The target was a HypC/HybG/HupF family hydrogenase formation chaperone from Gammaproteobacteria. The site was a largely hydrophobic patch of strands and neighbouring loops, and the binder was an antibody Fv. All structures were computer models, and each effect on binding was predicted from them rather than measured.

Target sequence: MCFATPEQVVALGPGFAMIERGGERLPILLHLLDEPVGLGDWLAVQAQRYAVAKLSDGEAQELLDLYQQIDRHLLYQDGVVE

Starting design: VH: EVQLVESGGGLVQPGKSLKLSCEASGFTFSSTAMHWVRQAPGRGLESVAYIYPNGGNTKYADAVKGRFTVSRDNAKNLLFLQMNILKSEDTAMYYCARSRGALDYWGQGTMVTVSS VL: DIQMTQSPSSLPASLGDRVTINCQASQDIYYLLNWYQQKPGKAPKLLIYYADFLADGVPSRFSGSGSGRDSSFTISSLESEDIGSYYCQQSFDLPFTFGPGTKLEIK

Predicted complex (target, then binder):
């Protein structure tokens, strides 16, 4: 099972989106997506590096709620394992 | 199979104009950003122009701003570069390339020589 | 514009050698750095994108790494078909800019 974290787009560049984590902006690669990405969109992000899906607001909230219920020491702090 | 074929190059005098074309096939051209990149003989690669998939936004290298115009016809899968007020330093092989973050496919180029 | 440098500018090497080419950007470009091969008389070909992804059909002896301002490109065991020029290119900001190139030759 692959885990992806929900991340919100705060800025856009050519082929990537910026997200914000811990007060720092990180580029997230969009090359695996087949649809356009806009400011404020939610992305399912793997390895803190690339988007695997665009999420609706509801899907993003469901993932956020799920990760709040899971022990963050085991999964969420380490990011998504492939 | 992705293919990009440039045309329209040739020998031209300084101050004159040329229009380059690039015909694309094998991918959804209308959803893909495109670039023009040039290479002077014996020299490195230099970006010339960039155009959004819908044709709305463009970006140019400083050396060509105000002289060159990139455009596209998505119905015909064509990319264009209108080159005005050509200078000897514009002499180069001109490539079109598609962008998926990186320039993953390139044409074989069309040579433009600006000489008196 | 983001300025790119490469070293070395010319690289004579023997078949089977491990070859490394370095690239530096004038500002932080994160991992948004690509590598291209250009054989004499041919268009450039994408080898590595986003620092370390191997493009389709590219042999596994090619690899890349790096982030921030510094990136590197490696051929683990040089083959005769690898002769040509190699360019790094940043894709963080438009216009995309290229390094000046490294000419790889068999000595």
């Amino acid at each position: 099972m692959c885990f992806a974290t929900p991340e919100q787009v705060v800025a856009l560049g050519p082929g990537f989106a910026m997200i914000e984590r811990g007060g720092e902006r990180l580029p997230i690669l969009l090359h695996l997506l087949d649809e356009p990405v806009g400011l404020g969109d939610w992305l399912a992000v793997q390895a803190q590096r690339y988007a695997v899906a665009k999420l609706s607001d509801g899907e993003a909230q469901e993932l956020l709620d799920l990760y709040q219920q899971i022990d963050r020491h085991l999964l969420y702090q380490d990011g998504v394992v492939e | 199979e992705v293919q990009l074929v440039e045309s329209g190059g040739g020998l031209v005098q300084p101050g004159k104009s040329l229009k380059l074309s690039c015909e694309a096939s094998g991918f959804t051209f209308s959803s893909t950003a495109m670039h023009w990149v040039r290479q002077a003989p014996g020299r490195g690669l230099e970006s010339v122009a960039y155009i959004y998939p819908n044709g709305g936004n463009t970006k140019y290298a400083d050396a060509v701003k105000g002289r060159f115009t990139v455009s596209r016809d998505n119905a015909k899968n064509l990319l264009f570069l209108q080159m005005n007020i050509l200078k000897s330093e514009d002499t180069a092989m001109y490539y079109c390339a598609r962008s998926r973050g990186a320039l993953d496919y390139w044409g074989q180029g069309t040579m433009v020589t600006v000489s008196s | 514009d983001i300025q790119m440098t490469q070293s070395p500018s010319s690289l004579p090497a023997s078949l089977g050698d491990r070859v490394t080419i370095n690239c530096q950007a004038s500002q932080d470009i994160y991992y948004l750095l690509n590598w291209y091969q250009q054989k004499p008389g041919k268009a450039p070909k994408l080898l590595i994108y986003y620092a370390d992804f191997l493009a389709d059909g590219v042999p596994s002896r090619f690899s890349g790494s790096g982030s921030g301002r510094d990136s590197s490109f490696t051929i683990s065991s040089l083959e005769s078909e690898d002769i040509g020029s190699y360019y790094c290119q940043q894709s963080f900001d438009l216009p995309f800019t290229f390094g000046p190139g490294t000419k790889l030759e068999i000595k």

Numbering is sequential along each chain. Binder residues are marked HC (heavy chain) or LC (light chain), and unmarked residues belong to the target.

The target's strands presented Phe16, Met18, Arg25 through Leu29, and Arg49, while Pro14 and His31 lay in loops. The starting design, the first baseline, met this surface through its LC loops, mostly with aromatic side chains, and through a salt bridge from LC Asp52 to Arg49.

## Variant 1: LC Y31F, L32S and F92D

In CDR-L1, LC Tyr31 lay against Pro27, Leu29 and Arg49 and hydrogen-bonded to the backbones of Pro27 and Arg49, while LC Leu32 touched Phe16 and Pro27. LC Phe92 in CDR-L3 also met Phe16. With all three mutated, predicted affinity decreased sharply. The variant could not be placed on the target with confidence. Surrounding Phe16 with polar side chains may have been costly, but no single mutation could be blamed.

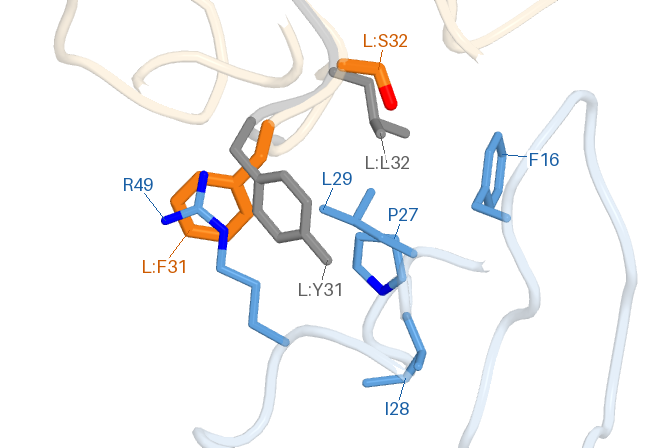
LC Y31F and L32S laid onto the earlier pose, with old side chains gray, new ones orange, and target Phe16, Pro27, Leu29 and Arg49 blue. Dashes in these pictures mark polar contacts in a single prediction; some don't hold up in repeat predictions, and the text doesn't count them.

## Variant 2: LC Y30D

Aspartate replaced LC Tyr30, a CDR-L1 residue that rested on Met18 and Pro27. The variant was expected to be a weaker binder. No reliable binding geometry emerged, and a short, charged side chain was probably poor cover for two nonpolar residues.

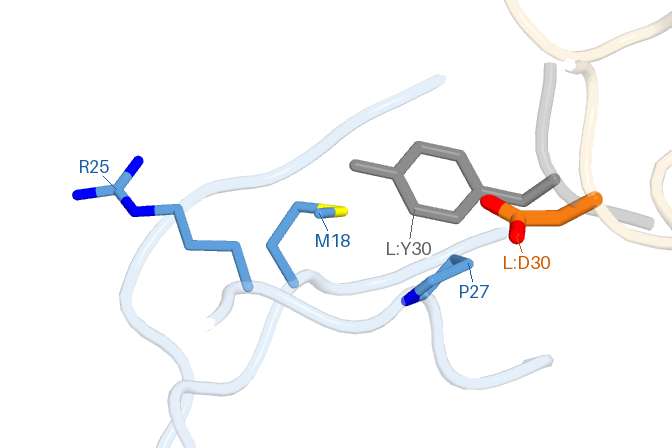
LC Y30D beside target Met18, Arg25 and Pro27.

## Variant 3: LC F96L

LC Phe96 in CDR-L3 sat against Pro14. Changing it to leucine decreased predicted affinity and left the binder's placement uncertain. Aromatic faces pair well with proline rings, so hydrophobicity alone may not have been enough here.

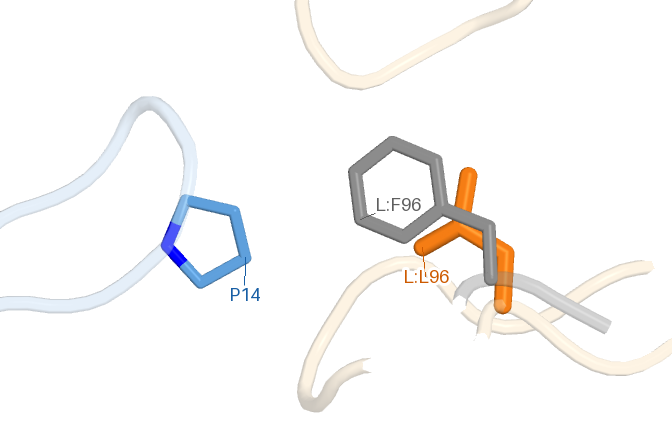
LC F96L with target Pro14.

## Variant 4: LC Y31F

This mutation, now alone, removed the hydroxyl of LC Tyr31, which bonded to the Pro27 and Arg49 backbones. Predicted affinity was essentially unchanged. The ring still covered Pro27, Leu29 and Arg49, while LC Phe53 gained contact with Arg49 and LC Leu94 with Pro14. The hydrogen bonds seemed dispensable, which pointed toward the other two mutations as the trouble in variant 1.

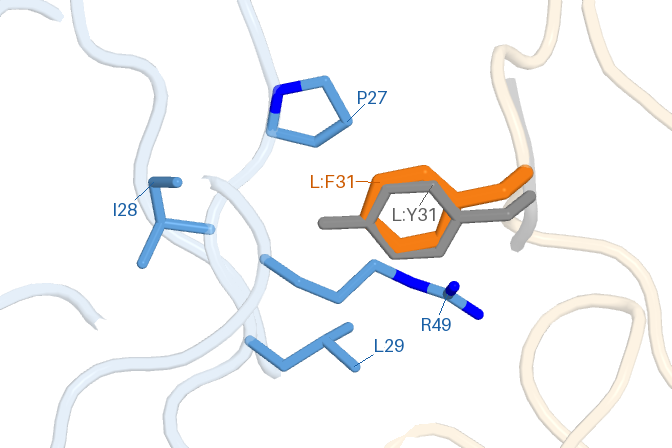
LC Y31F near target Pro27, Ile28, Leu29 and Arg49.

## Variant 5: LC Y50W

LC Tyr50 in CDR-L2 leaned on Leu29 and hydrogen-bonded to Arg49 through its own backbone. With tryptophan there, the design was expected to bind about as well as the baseline. Both interactions survived, and the larger ring reached His31. LC Phe53 traded His31 for Arg49, and LC Leu94 met Pro14. The His31 contact may simply have passed from one ring to another.

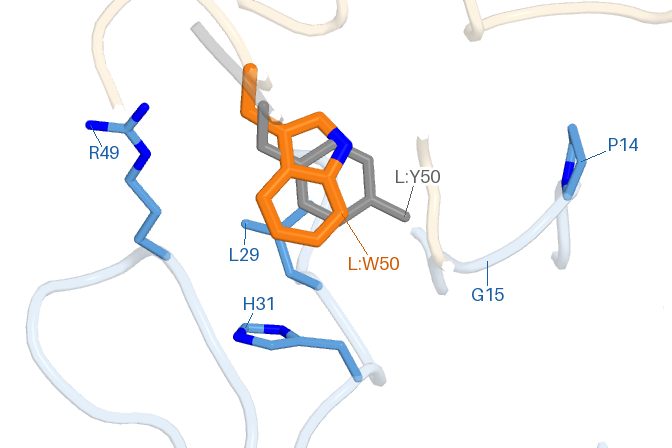
LC Y50W with target Pro14, Leu29, His31 and Arg49.

## Variant 6: HC Y52D

HC Tyr52 in CDR-H2, which had no consistent contact with the target, became aspartate. Predicted affinity increased, and this variant became the baseline. The aspartate made no lasting contact either. Elsewhere, LC Leu94 gained Pro14 and LC Phe53 lost His31, but both changes had appeared in variant 5 without benefit, so the contacts did not explain the gain.

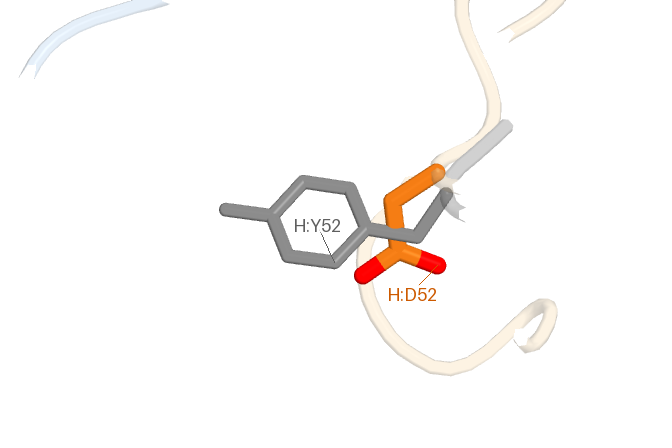
HC Y52D, with no target residue near enough to draw.

## Variant 7: LC L32Q

Glutamine took the place of LC Leu32 against Phe16 and Pro27. The result was expected to be a weaker binder. Glutamine reached both partners and LC Phe53 picked up Arg49, but LC Tyr31 lost Leu29 and both hydrogen bonds. Burying a polar amide against nonpolar rings was a likely cost, and it may also have unsettled the loop.

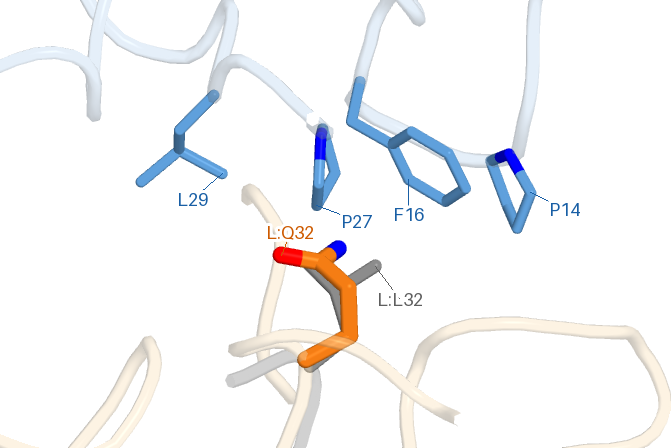
LC L32Q among target Pro14, Phe16, Pro27 and Leu29.

## Variant 8: LC F53Y, F92I and F96A

LC Phe53 in CDR-L2 only grazed Leu29, His31 and Arg49, whereas LC Phe92 and LC Phe96 rested on Phe16 and Pro14, respectively. Replacing all three decreased predicted affinity. LC Tyr53 remained peripheral and LC Ile92 kept Phe16, but LC Ala96 no longer held Pro14. That loss was the likeliest cause, in keeping with variant 3, although it was not isolated.

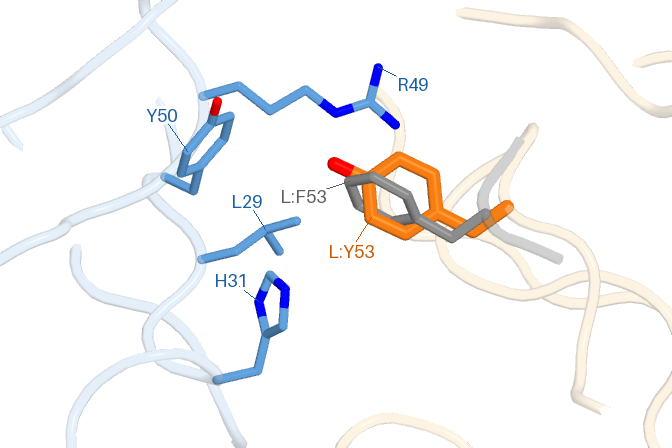
LC F53Y near target Leu29, His31, Arg49 and Tyr50.

## Variant 9: LC Y30F

LC Tyr30, over Met18 and Pro27, gave up only its hydroxyl. Predicted affinity held steady. Phenylalanine made the same contacts, suggesting that the ring did the work.

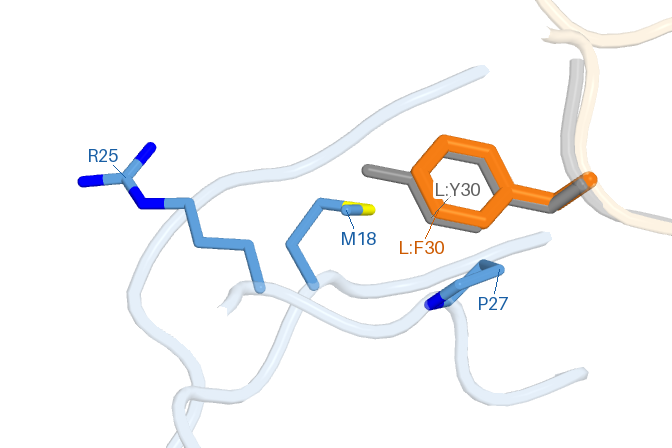
LC Y30F with target Met18, Arg25 and Pro27.

## Variant 10: LC Y30N

The same tyrosine over Met18 and Pro27 was changed to asparagine, and predicted affinity decreased. LC Asn30 kept Pro27 but lost Met18, and a new contact between LC Tyr49 and His31 did not compensate. Since asparagine is neutral, the missing ring offered a better explanation than charge for both this result and variant 2.

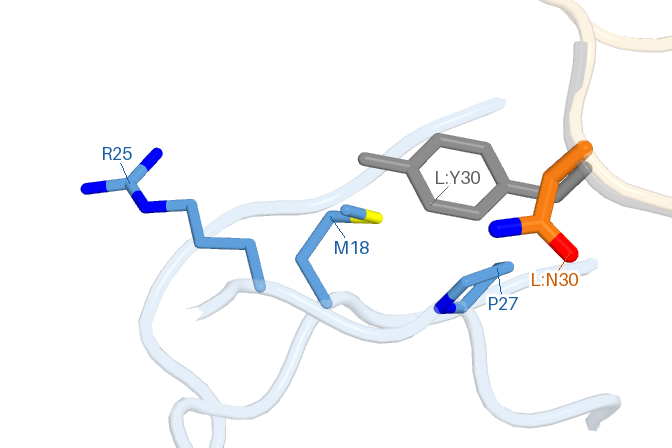
LC Y30N next to target Met18, Arg25 and Pro27.

## Variant 11: LC L32I

LC Leu32, in contact with Phe16 and Pro27, was swapped for its isomer. The variant was expected to be neither a stronger nor a weaker binder. Isoleucine retained both partners. Taken with the glutamine result, this implied that nonpolar character mattered more than the exact branching.

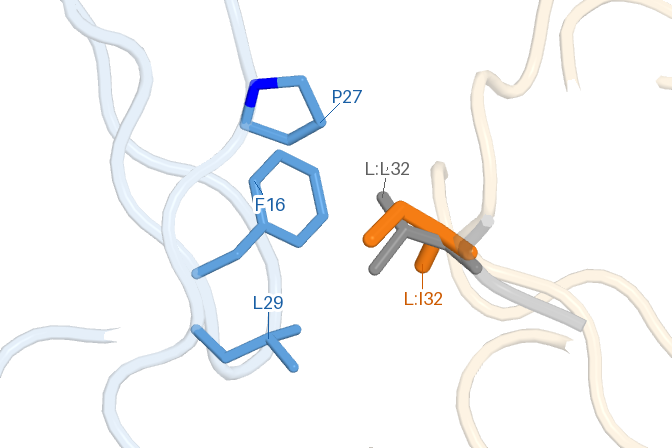
LC L32I beside target Phe16, Pro27 and Leu29.

## Variant 12: LC L32I, Y49R and Y50K

The isoleucine swap at Phe16 and Pro27 was combined with two basic residues. They replaced framework LC Tyr49, which skimmed His31, and LC Tyr50, which touched Leu29 and Arg49. Predicted affinity decreased.

LC Ile32 kept its partners, LC Arg49 reached Leu29 and His31, and LC Lys50 lay along Pro27 and Leu29, bonding to the Pro27 backbone. HC Arg100 and LC Phe53 also engaged His31. However, LC Tyr30 lost Pro27, and LC Tyr31 lost Leu29 and its bond to Pro27. Disturbed CDR-L1 packing, or positive charge near the target's Arg49, may have outweighed the new contacts.

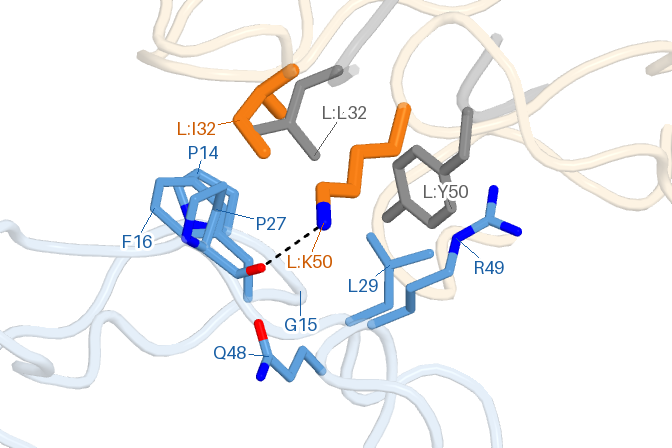
LC Y50K and L32I with target Phe16, Pro27, Leu29 and Arg49.

## Variant 13: HC G101L, HC A102G and LC Y30W

Neither HC Gly101 nor HC Ala102 in CDR-H3 touched the target consistently, while LC Tyr30 covered Met18 and Pro27. The triple variant was expected to be a stronger binder and became the baseline.

HC Leu101 reached His31, and HC Gly102 made no stable contact. LC Trp30 kept Met18 and Pro27, added Leu26 and hydrogen-bonded to the Arg25 backbone. The indole, with its broad face and NH donor, plausibly suited this strand, and the leucine extended the interface to the HC. Their contributions could not be separated.

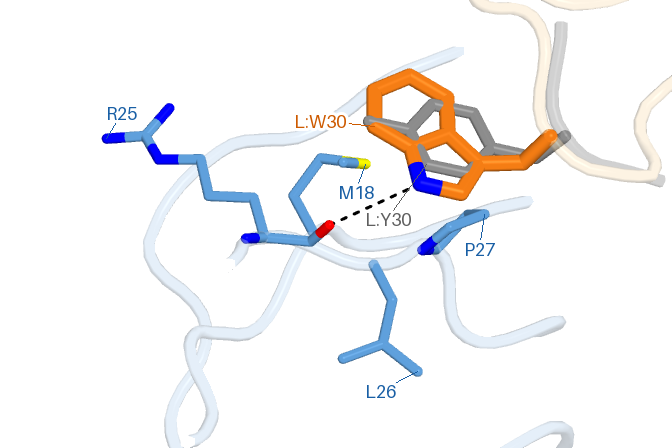
LC Y30W alongside target Met18, Arg25, Leu26 and Pro27.

## Variant 14: LC F53S

In the new baseline, LC Phe53 rested against the target's Tyr50. Shortening it to serine increased predicted affinity, and the mutation was carried forward. Serine had no regular partner, but LC Trp30 gained packing against Arg25, while LC Tyr31 lost its bond to the Arg49 backbone. Removing a bulky ring at the rim may have let CDR-L1 settle more favorably, though the evidence was indirect.

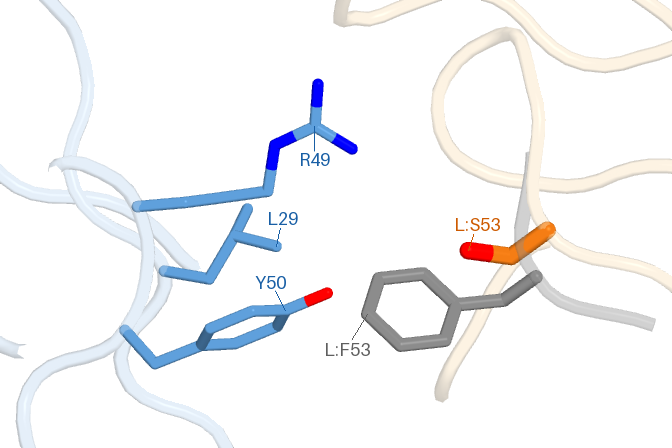
LC F53S near target Leu29, Arg49 and Tyr50.

## Variant 15: LC L94Y

Tyrosine replaced LC Leu94, a CDR-L3 residue touching Pro14. There was no appreciable change in predicted affinity. The tyrosine met the same proline and found no further partner, so its extra size apparently added little.

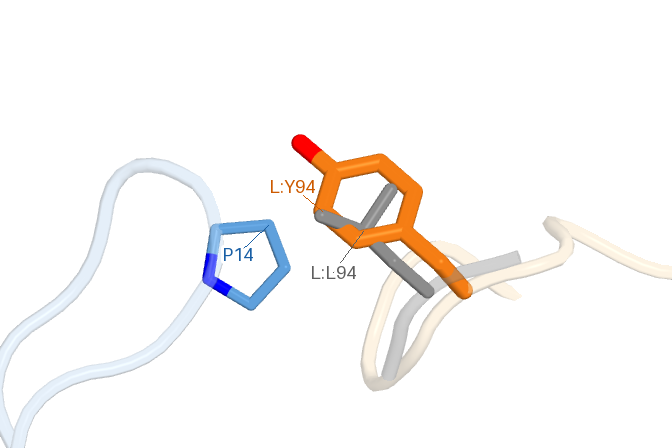
LC L94Y beside target Pro14.

## Variant 16: LC F96R

LC Phe96, still against Pro14, was changed to arginine. This variant was expected to be a much weaker binder. Arginine hardly reached the proline, the binder shifted on the target, and LC Trp30 lost its packing with Arg25. A flexible, charged chain probably could not replace a ring that helped position the whole interface.

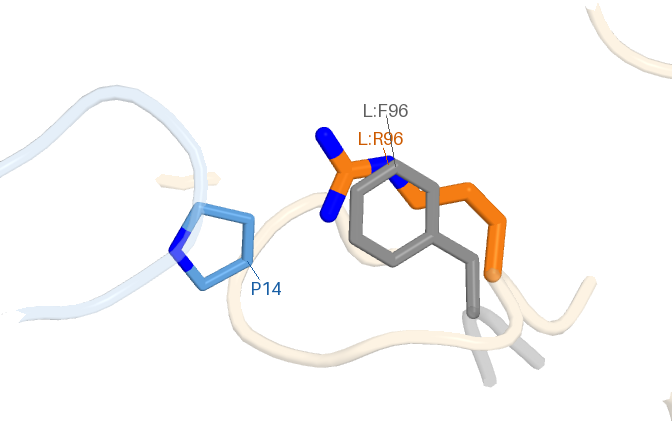
LC F96R with target Pro14.

## Variant 17: LC Y50K

LC Tyr50, by now touching only Leu29, became lysine with no accompanying mutations. Predicted affinity decreased, even though lysine kept Leu29 and its backbone bonded to Arg49. Given that tryptophan had been tolerated, a ring likely covered Leu29 better, and a positive charge near Arg49 may have added a penalty.

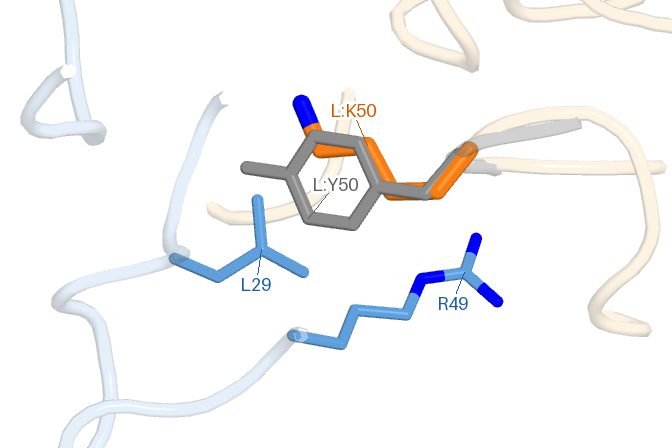
LC Y50K next to target Leu29 and Arg49.

## Variant 18: LC Y31D

Aspartate replaced LC Tyr31, which touched Pro27, Leu29 and Arg49 and bonded to the Pro27 backbone. Predicted affinity stayed about the same, and the baseline was retained. LC Asp31 merely brushed Pro27. Meanwhile, HC Arg100 reached His31, and LC Tyr49 met Leu29 and hydrogen-bonded to the target's Tyr50. These contacts, perhaps helped by a negative charge near Arg49, may have offset the lost ring.

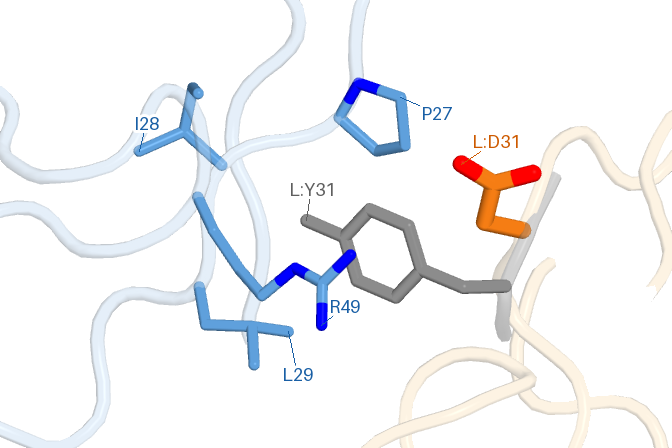
LC Y31D near target Pro27, Ile28, Leu29 and Arg49.

## The final design and what the predictions favored

Variant 14 was the best overall, carrying HC Y52D, G101L and A102G with LC Y30W and F53S. It was expected to be a much stronger binder than the starting design, and its interface was modelled with confidence.

Final design: VH: EVQLVESGGGLVQPGKSLKLSCEASGFTFSSTAMHWVRQAPGRGLESVAYIDPNGGNTKYADAVKGRFTVSRDNAKNLLFLQMNILKSEDTAMYYCARSRLGLDYWGQGTMVTVSS VL: DIQMTQSPSSLPASLGDRVTINCQASQDIWYLLNWYQQKPGKAPKLLIYYADSLADGVPSRFSGSGSGRDSSFTISSLESEDIGSYYCQQSFDLPFTFGPGTKLEIK

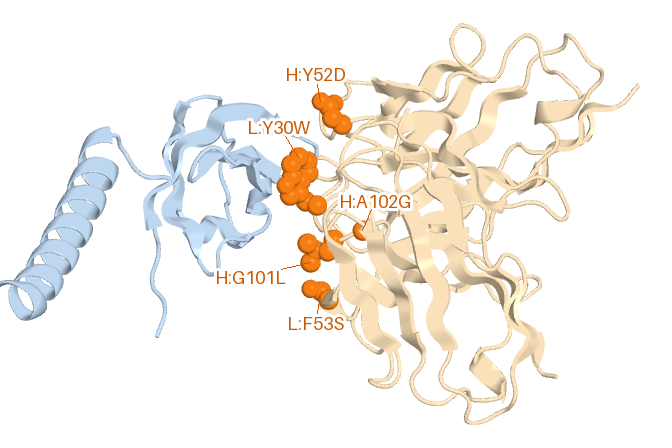
The final complex, with the target pale blue, the binder pale orange and side chains that differ from the start as orange spheres.

The predictions favored aromatic and nonpolar cover for the target's hydrophobic patch. Three positions preferred a ring: LC 96, with phenylalanine on Pro14; LC 30, over Met18 and Pro27, where tryptophan also reached the Arg25 backbone; and LC 50, with tyrosine or tryptophan on Leu29. LC 32 suited leucine or isoleucine against Phe16 and Pro27. LC Phe92 on Phe16, HC Leu101 on His31 and the LC Asp52 salt bridge to Arg49 also belonged to the final interface, although none was tested alone.

LC 31 and LC 94 tolerated the single mutations tried. Serine was favored over phenylalanine at LC 53, and aspartate over tyrosine at HC 52, neither through a direct contact. The predictions argued against small polar residues at LC 30, polar residues at LC 32, lysine at LC 50 and, above all, giving up the ring at LC 96.